The target is the copper(I)-binding protein of Nitrospirillum amazonense.

Target sequence: MIKRSMIMVAPLWLALAGTCWAQQAPAPTVTVTDAWSRPVPNTHIPGVVYMTVTATGDNRLTGISTPVAAHAGLHQSQGSDGVMTMRAVDGIDLPAGQPVKLGPAGYHVMLMGLTQPLVVGKTFPLTLDLAKDGPVTVTVTVRPMGTGSPPEHDHHQH

Starting binder, a 65-residue minibinder: QALKMKFSDEEWQFLSKFYALFERKLSKSERREYYREFRSYMKEELSSESFNRVMAFMKAYFASQ

Predicted complex (target, then binder):
Amino acid sequence: MIKRSMIMVAPLWLALAGTCWAQQAPAPTVTVTDAWSRPVPNTHIPGVVYMTVTATGDNRLTGISTPVAAHAGLHQSQGSDGVMTMRAVDGIDLPAGQPVKLGPAGYHVMLMGLTQPLVVGKTFPLTLDLAKDGPVTVTVTVRPMGTGSPPEHDHHQH
Amino acid sequence: QALKMKFSDEEWQFLSKFYALFERKLSKSERREYYREFRSYMKEELSSESFNRVMAFMKAYFASQ
């Protein structure tokens, strides 16, 4: 009468599943900050959009669309020899991680054939077309004159 | 050397709109009407000094046409 209970507990060294799923929140293709416009009292007058765009990888802004304009385009302002010009451009390079400012004195968005006036405090959607990714839609806010301008000087220093 | 232009951001905004509005073909009546509307818009939104600076540029632009 010999009872031999030898239960070999094999240690389960099941290797950590090398979780190959990268736990990553979907990284935005681009980040748009400070997207804004100015009031426009009638639809004949073009609108503008200013913003700062930062791409996660090297990319290119190739187009713009919005339901509030018949045509939206990328433009560049230039000054040379006392002549001010503005011209359409077919794209704007977005180097990886570098903020690219679209502002009054450089690259900007022009809105032509507005479907309605642009009114302070209202918002509208703007879609960015990108060379290397799907489109990105952002909200543009119409700001009163003076917002987004250079810092105000102190006028009390005499 | 290229001549530097010194306009404020708000003046640049109106210059950009001016170009977008007036570099396309317009009839004589459209050009007159849109010029009047654009001038009124600038006068409402700009300081007197900025209005005068942008007006001077616009007048020079039309004189060069």

All structures and changes in binding described here are computed predictions, not laboratory measurements.

## Mutant 1: Ser16

Swapping binder Ser16 to Met makes predicted binding weaker. In the starting design, which is the first reference, this helix 1 serine hydrogen bonds to target Ser77. Methionine removes the hydroxyl and probably needs more room than the site offers, but the mutant has no reliably modelled complex to confirm this. Serine stays.

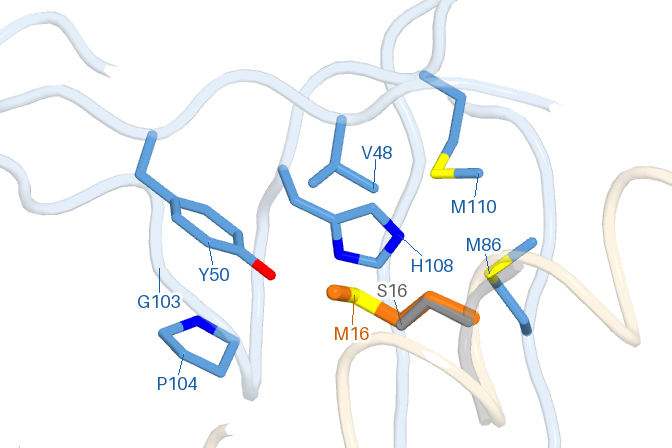
Ser16 to Met, with the old side chain gray, the new one orange and target residues, including Met86, His108 and Met110, blue. In every panel, a dashed line is a polar contact in that particular model; the text follows the consensus of the predictions, so the two can differ.

## Mutant 2: Leu21

Relative to the reference, binder Leu21 to Met weakens the predicted interaction. The leucine, on helix 1, rests against target Pro46. The mutant cannot be placed with confidence, so a better fit of branched leucine against the proline ring is only an inference. The swap is dropped.

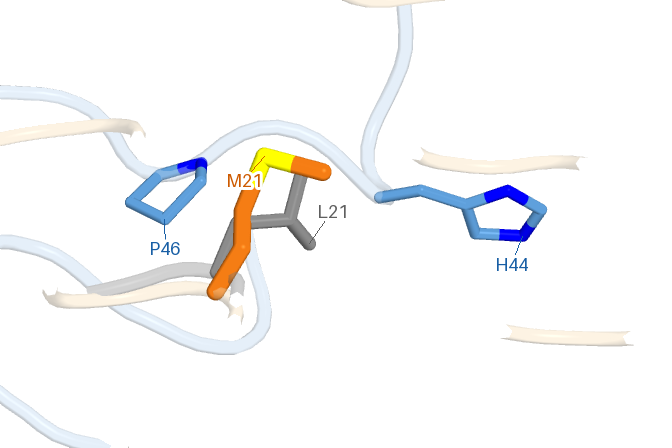
Leu21 to Met beside target His44 and Pro46.

## Mutant 3: Leu15

The prediction places binder Leu15 to Tyr above the reference. On helix 1, leucine only grazes target Met84, whereas tyrosine lies against it and hydrogen bonds to its backbone. The longer reach seems to outweigh the loss of hydrogen bonds from binder Ser16 to target Ser77 and from binder Tyr19 to the Met84 backbone. This mutant becomes the reference.

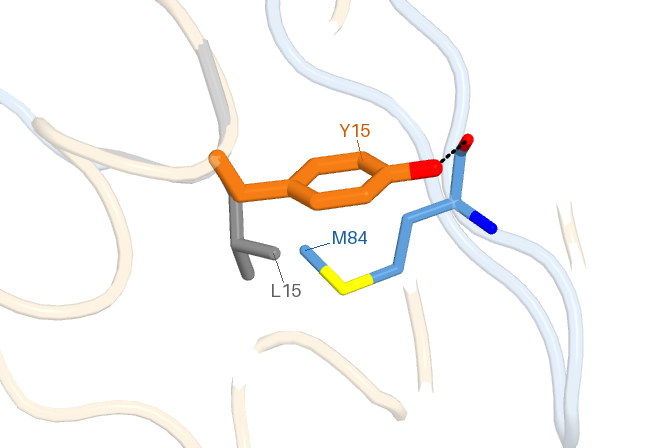
Leu15 to Tyr beside target Met84.

## Mutant 4: Tyr15

Next to the reference, the binder with Tyr15 to Arg is predicted to bind about equally well. Arginine still leans on target Met84 but loses the backbone hydrogen bond, while binder Ser16 regains its bond to target Ser77. A side chain long enough to cover Met84 may therefore matter more than any particular bond. Tyrosine is retained.

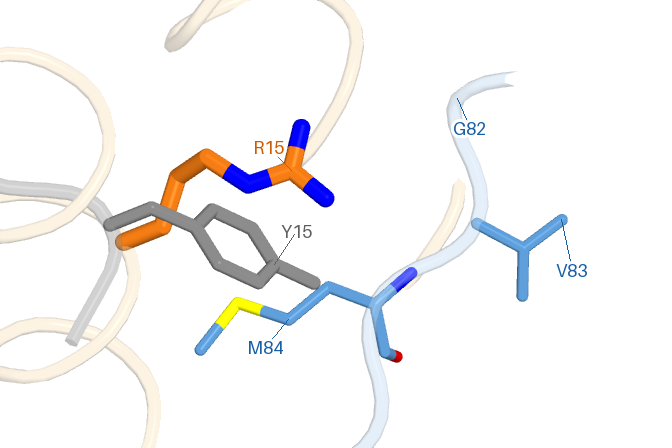
Tyr15 to Arg with target Gly82, Val83 and Met84.

## Mutant 5: Glu10

The binder with Glu10 to Tyr falls far short of the reference in predicted binding. Near the start of helix 1, the glutamate forms a salt bridge with target Arg38. Neutral tyrosine cannot replace that charge pairing, a likely cause of the loss, although the mutant's position is uncertain. Glutamate stays.

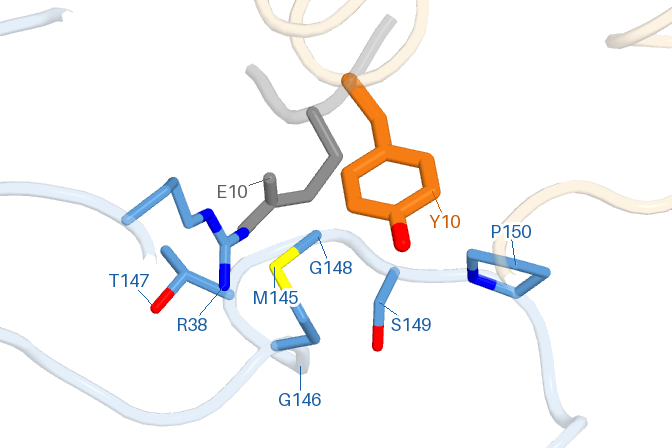
Glu10 to Tyr near target Arg38, Met145 and Gly146.

## Mutant 6: Leu3, Leu21 and Phe38

After the binder swaps Leu3 to Thr, Leu21 to Phe and Phe38 to Tyr, predicted affinity is much lower. In the reference, Leu3 in the opening loop meets target Gly79 and Ser80, Leu21 meets target Pro46, and Phe38 on helix 2 meets target Ile45. No dependable complex emerges, and the swaps cannot be judged separately. All are dropped.

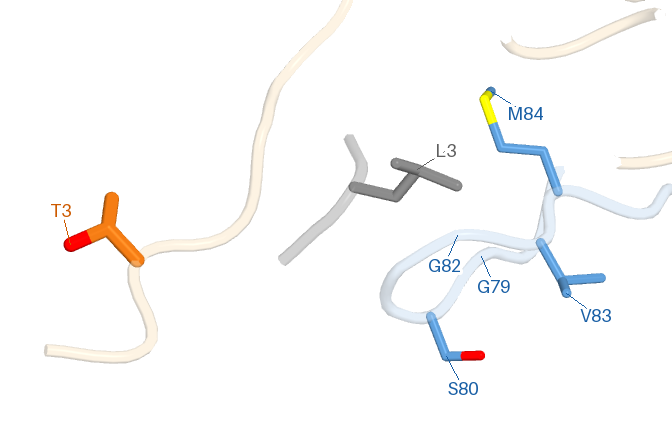
Leu3 to Thr, overlaid on the reference pose, near target Gly79, Ser80 and Gly82.

## Mutant 7: Ala20

Swapping binder Ala20 to Leu makes computed binding much weaker. The helix 1 alanine sits against target Pro46 and Met112. Leucine keeps Pro46 but exchanges Met112 for target His75 and Met110, while binder Lys17 and Phe38 lose target Val48 and Ile45, respectively. The added bulk may stop neighboring residues from seating properly, so new contacts need not mean a better fit. Alanine remains.

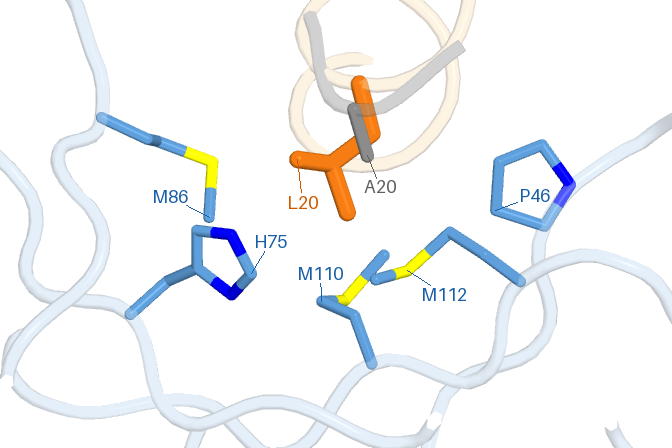
Ala20 to Leu among target Pro46, His75, Met110 and Met112.

## Mutant 8: Asp9

Compared with the reference, binder Asp9 to Glu weakens the modelled interaction. Both acids, early in helix 1, touch target Pro104, and glutamate merely carries the same charge one carbon farther out. The contacts do not explain the decline. Aspartate is kept.

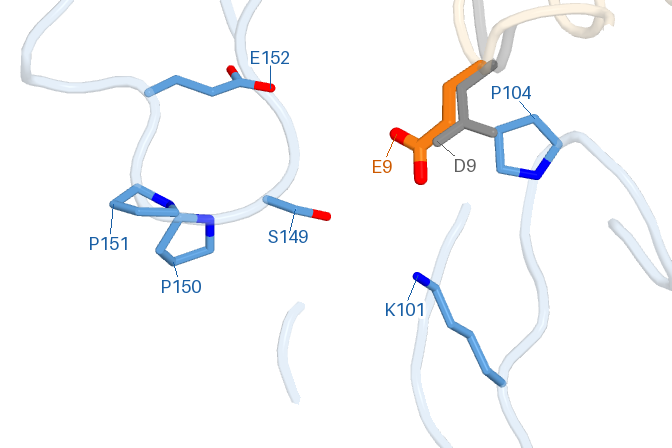
Asp9 to Glu near target Lys101, Pro104 and Ser149.

## Mutant 9: Asp9, Ser16 and Leu21

The prediction puts the binder with Asp9 to Val, Ser16 to Trp and Leu21 to Ala far below the reference. The original helix 1 residues contact target Pro104, Met86 and Pro46, respectively. The swaps remove a charge, add a large ring and shorten a nonpolar side chain. Any could contribute, and there is no trustworthy structure to inspect. None is kept.

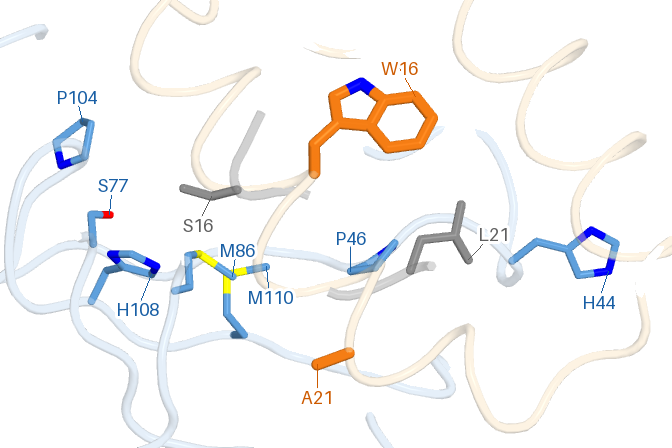
Ser16 to Trp and Leu21 to Ala, overlaid on the reference pose, with target Pro46, Ser77 and Met86.

## Mutant 10: Arg31

Next to the reference, the binder with Arg31 to Glu is expected to bind far worse. This helix 2 arginine has no lasting contact with the target, and the mutant has no clear placement, so contacts offer no explanation. Reversing the charge might disturb the binder's own fold. Arginine stays.

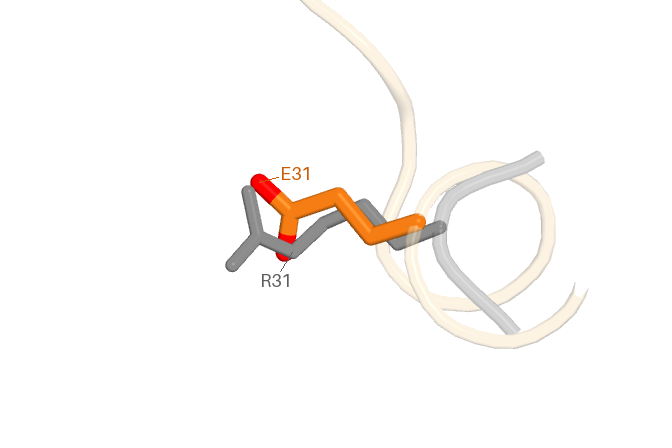
Arg31 to Glu, overlaid on the reference pose, with no target residue close enough to draw.

## Mutant 11: Lys17

The binder with Lys17 to Met is predicted to outbind the reference by a wide margin. Lysine, in the middle of helix 1, lies against target Pro46 and Val48, whereas methionine settles against target Arg38 and Ile45. Binder Gln13 gains a hydrogen bond to that arginine, and binder Phe14 now packs against it. Replacing a positive charge with a flexible nonpolar chain plausibly relieves repulsion and lets the helix close around Arg38. This mutant becomes the reference.

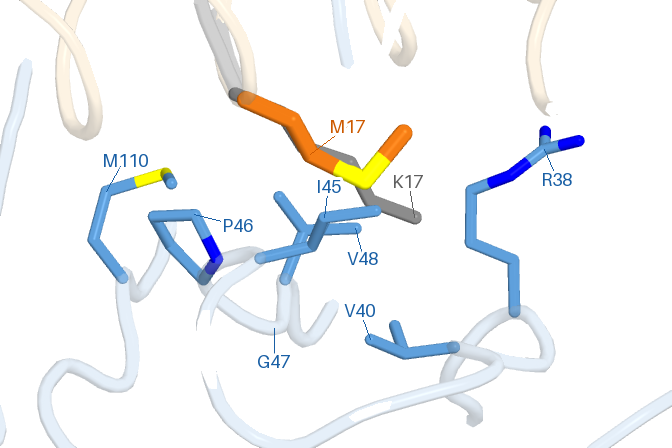
Lys17 to Met among target Arg38, Ile45, Pro46 and Val48.

## Mutant 12: Ser16, Tyr19 and Tyr34

After the binder swaps Ser16 to Asn, Tyr19 to Phe and Tyr34 to Phe, computed affinity is lower. Where serine made only glancing contacts, asparagine hydrogen bonds to target Ser77 and the backbone of target Pro104. Binder Phe19 keeps target Met86 but loses Thr85, and binder Phe34 still meets target His44. The new bonds may not repay other losses, including the contact of binder Met17 with target Ile45. The reference stands.

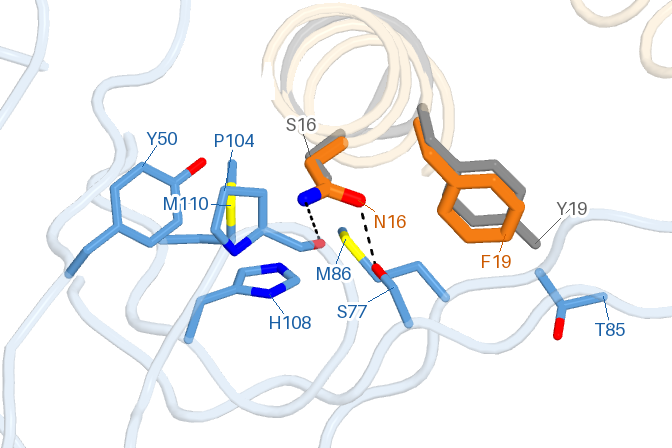
Ser16 to Asn and Tyr19 to Phe with target Ser77, Thr85, Met86 and Pro104.

## Mutant 13: Trp12, Tyr34 and Ser48

Together, binder Trp12 to Lys, Tyr34 to Asn and Ser48 to Glu make predicted binding much weaker. The helix 1 tryptophan spans target Ser77, Gln78, Met84, Pro104 and Ala105, of which lysine keeps only Pro104 and Ala105. Binder Asn34 lets go of target His44, and position 48, on helix 3, has no regular partner before or after. Losing the broad indole ring is a likely cause, though it is not tested alone. The swaps are discarded.

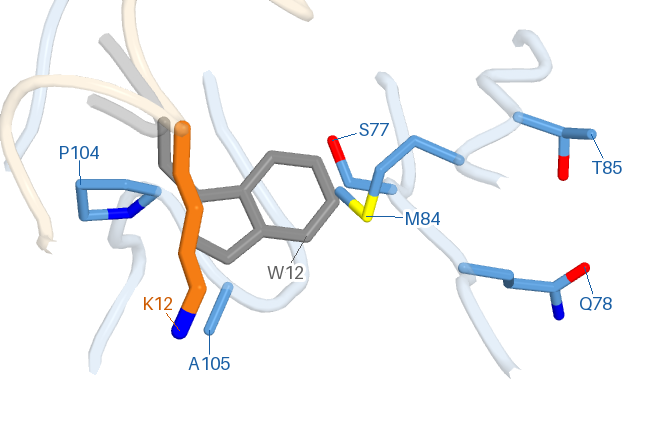
Trp12 to Lys among target Ser77, Gln78, Met84, Pro104 and Ala105.

## Mutant 14: Phe14

Relative to the reference, binder Phe14 to Gly greatly weakens the predicted interaction. The ring covers target Arg38, and glycine leaves nothing in its place. Binder Gln13 also loses target Tyr50 and Pro104, and binder Tyr15 loses its hydrogen bond to target Met84, perhaps because glycine loosens helix 1. Phenylalanine stays.

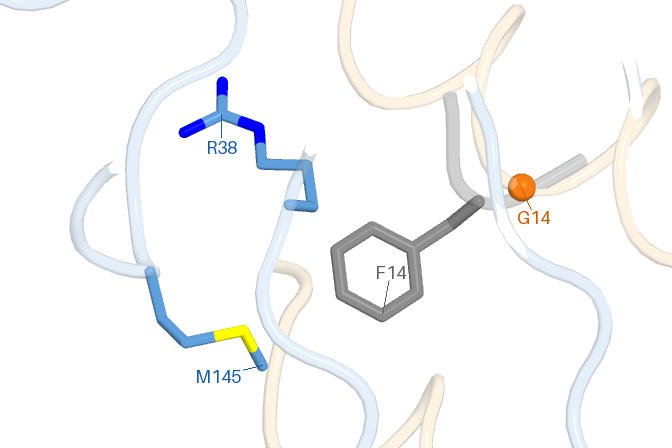
Phe14 to Gly beside target Arg38 and Met145.

## Mutant 15: Phe7, Asp9 and Tyr19

Modelling ranks the binder with Phe7 to Ile, Asp9 to Thr and Tyr19 to Leu far below the reference. Binder position 7, in the opening loop, loses target Met84, and position 19 loses target Thr85 and Met86. Binder Thr9 still touches target Pro104. The aliphatic replacements appear too short to stand in for the rings, although no swap is isolated. None is carried forward.

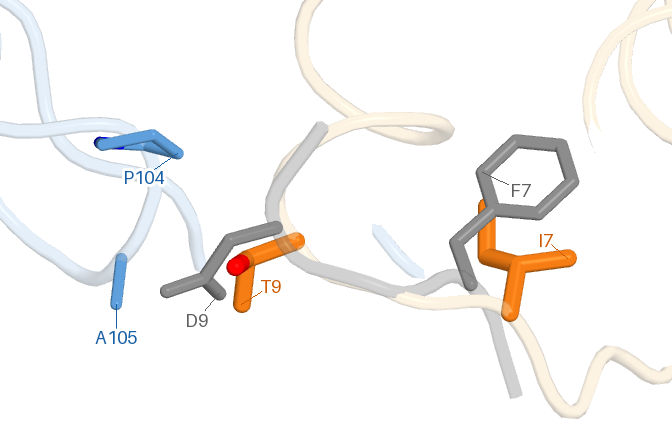
Asp9 to Thr and Phe7 to Ile, with the old binder overlaid on the new pose, near target Pro104 and Ala105.

## Mutant 16: Tyr34

Beside the reference, the binder with Tyr34 to Leu is predicted to bind about as well. The helix 2 tyrosine rests on target His44, which leucine only brushes. Binder Glu37 may compensate, since it now packs against that histidine and hydrogen bonds to target Asn42. The ring seems dispensable, but the reference keeps it.

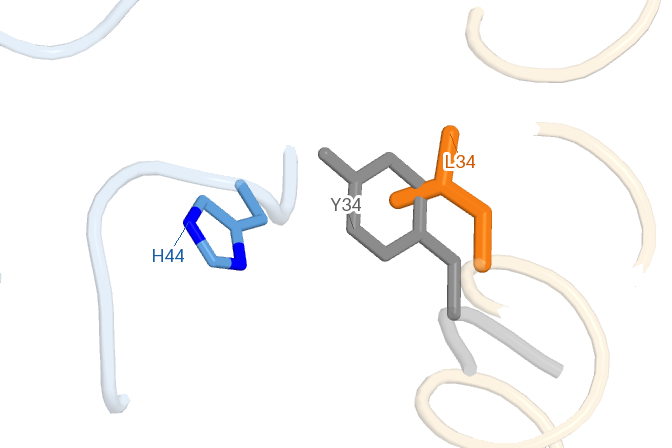
Tyr34 to Leu beside target His44.

## Mutant 17: Leu21

The binder with Leu21 to Phe is predicted to underperform the reference badly. Phenylalanine keeps the contact with target Pro46 and adds target His44, so the contacts alone do not account for the loss. As methionine also fares poorly here, the site may favor leucine's particular shape. Leucine remains.

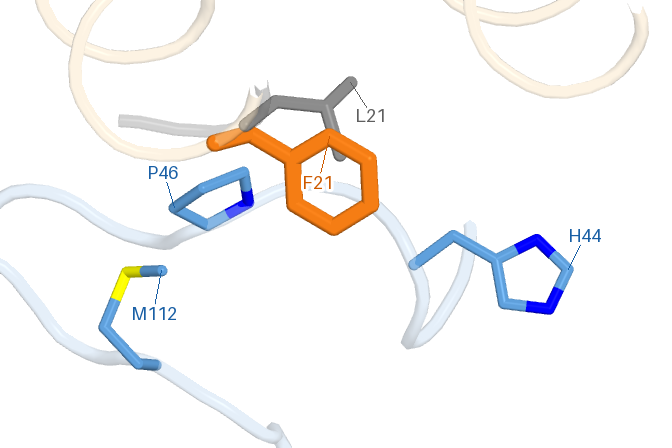
Leu21 to Phe with target His44, Pro46 and Met112.

## Mutant 18: Ser16

After binder Ser16 to Leu, expected affinity is much lower. Serine sits lightly among target Ser77, Met86, Pro104, His108 and Met110. Leucine presses on Met86, the binder shifts, and its Trp12 loses target Ser77, Pro104 and Ala105. Crowding is a reasonable inference, since every mutant with a larger residue here falls behind. Serine is kept.

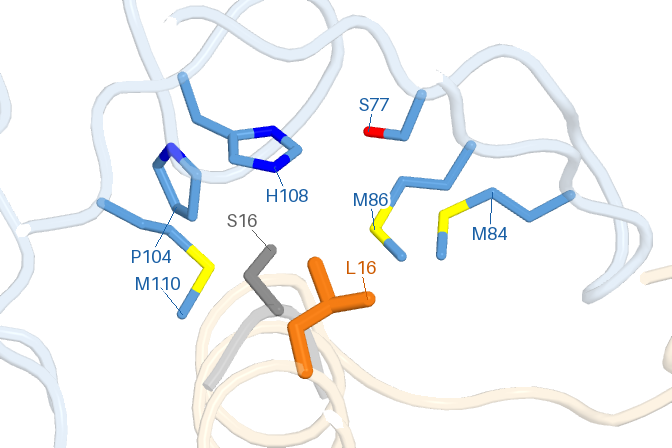
Ser16 to Leu among target Ser77, Met86, Pro104, His108 and Met110.

## Mutant 19: Tyr19, Ala20 and Phe38

Together, binder Tyr19 to Phe, Ala20 to Gly and Phe38 to Leu make predicted binding stronger. Phe19 keeps target Met86 while losing Thr85, Gly20 only skims target Pro46, Met110 and Met112, and Leu38 preserves the contact with target Ile45. Binder Trp12 and Ser16 both gain packing against target Met86, and the tryptophan also reaches target Gly79. Smaller side chains may let helix 1 settle closer, but the credit belongs to the set. All three swaps are carried forward.

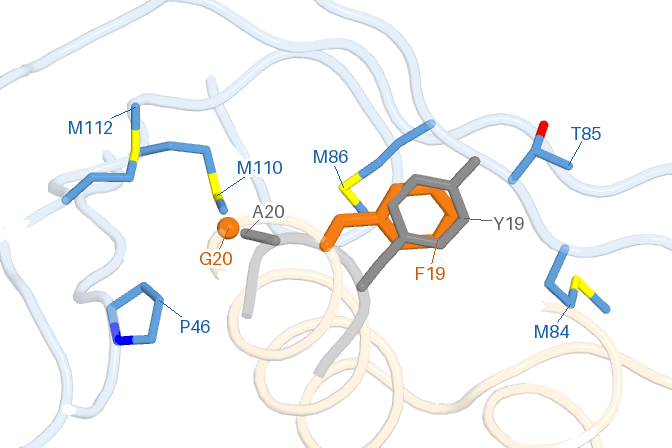
Tyr19 to Phe and Ala20 to Gly with target Pro46, Met86, Met110 and Met112.

## The final design

Mutant 19 is the best design overall, with a confidently modelled interface and much better predicted binding than the start. It carries Leu15 to Tyr, Lys17 to Met, Tyr19 to Phe, Ala20 to Gly and Phe38 to Leu.

Final sequence: QALKMKFSDEEWQFYSMFFGLFERKLSKSERREYYRELRSYMKEELSSESFNRVMAFMKAYFASQ

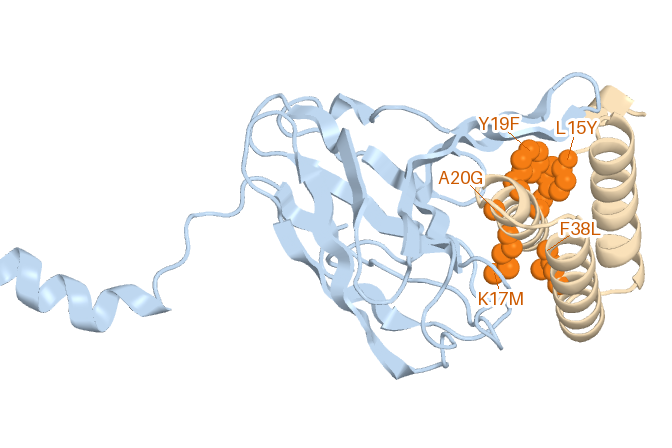
The final complex, with the target pale blue, the binder pale orange and side chains that differ from the start as orange spheres.

## What the target wants

The predictions favor an interface carried mainly by binder helix 1. Around target Arg38, they prefer glutamate at binder position 10, phenylalanine at 14 and uncharged methionine at 17, with binder Gln13 supplying a hydrogen bond. Along the target strand bearing Met84 and Met86, they favor a long side chain at binder position 15, either tyrosine or arginine. Aromatic rings at binder positions 7, 12 and 19 also cover this strand, although their support comes from combined swaps.

Between these patches, the predictions favor small residues at binder positions 16 and 20, and leucine at 21 against target Pro46. Helix 2, facing target His44 and Ile45, is more tolerant and accepts leucine at 34 or, in combination, at 38. The binder changes to avoid are added bulk at 16 or 20, methionine or phenylalanine at 21, glycine at 14, loss of the acid at 10, a longer acid at 9 and charge reversal at 31.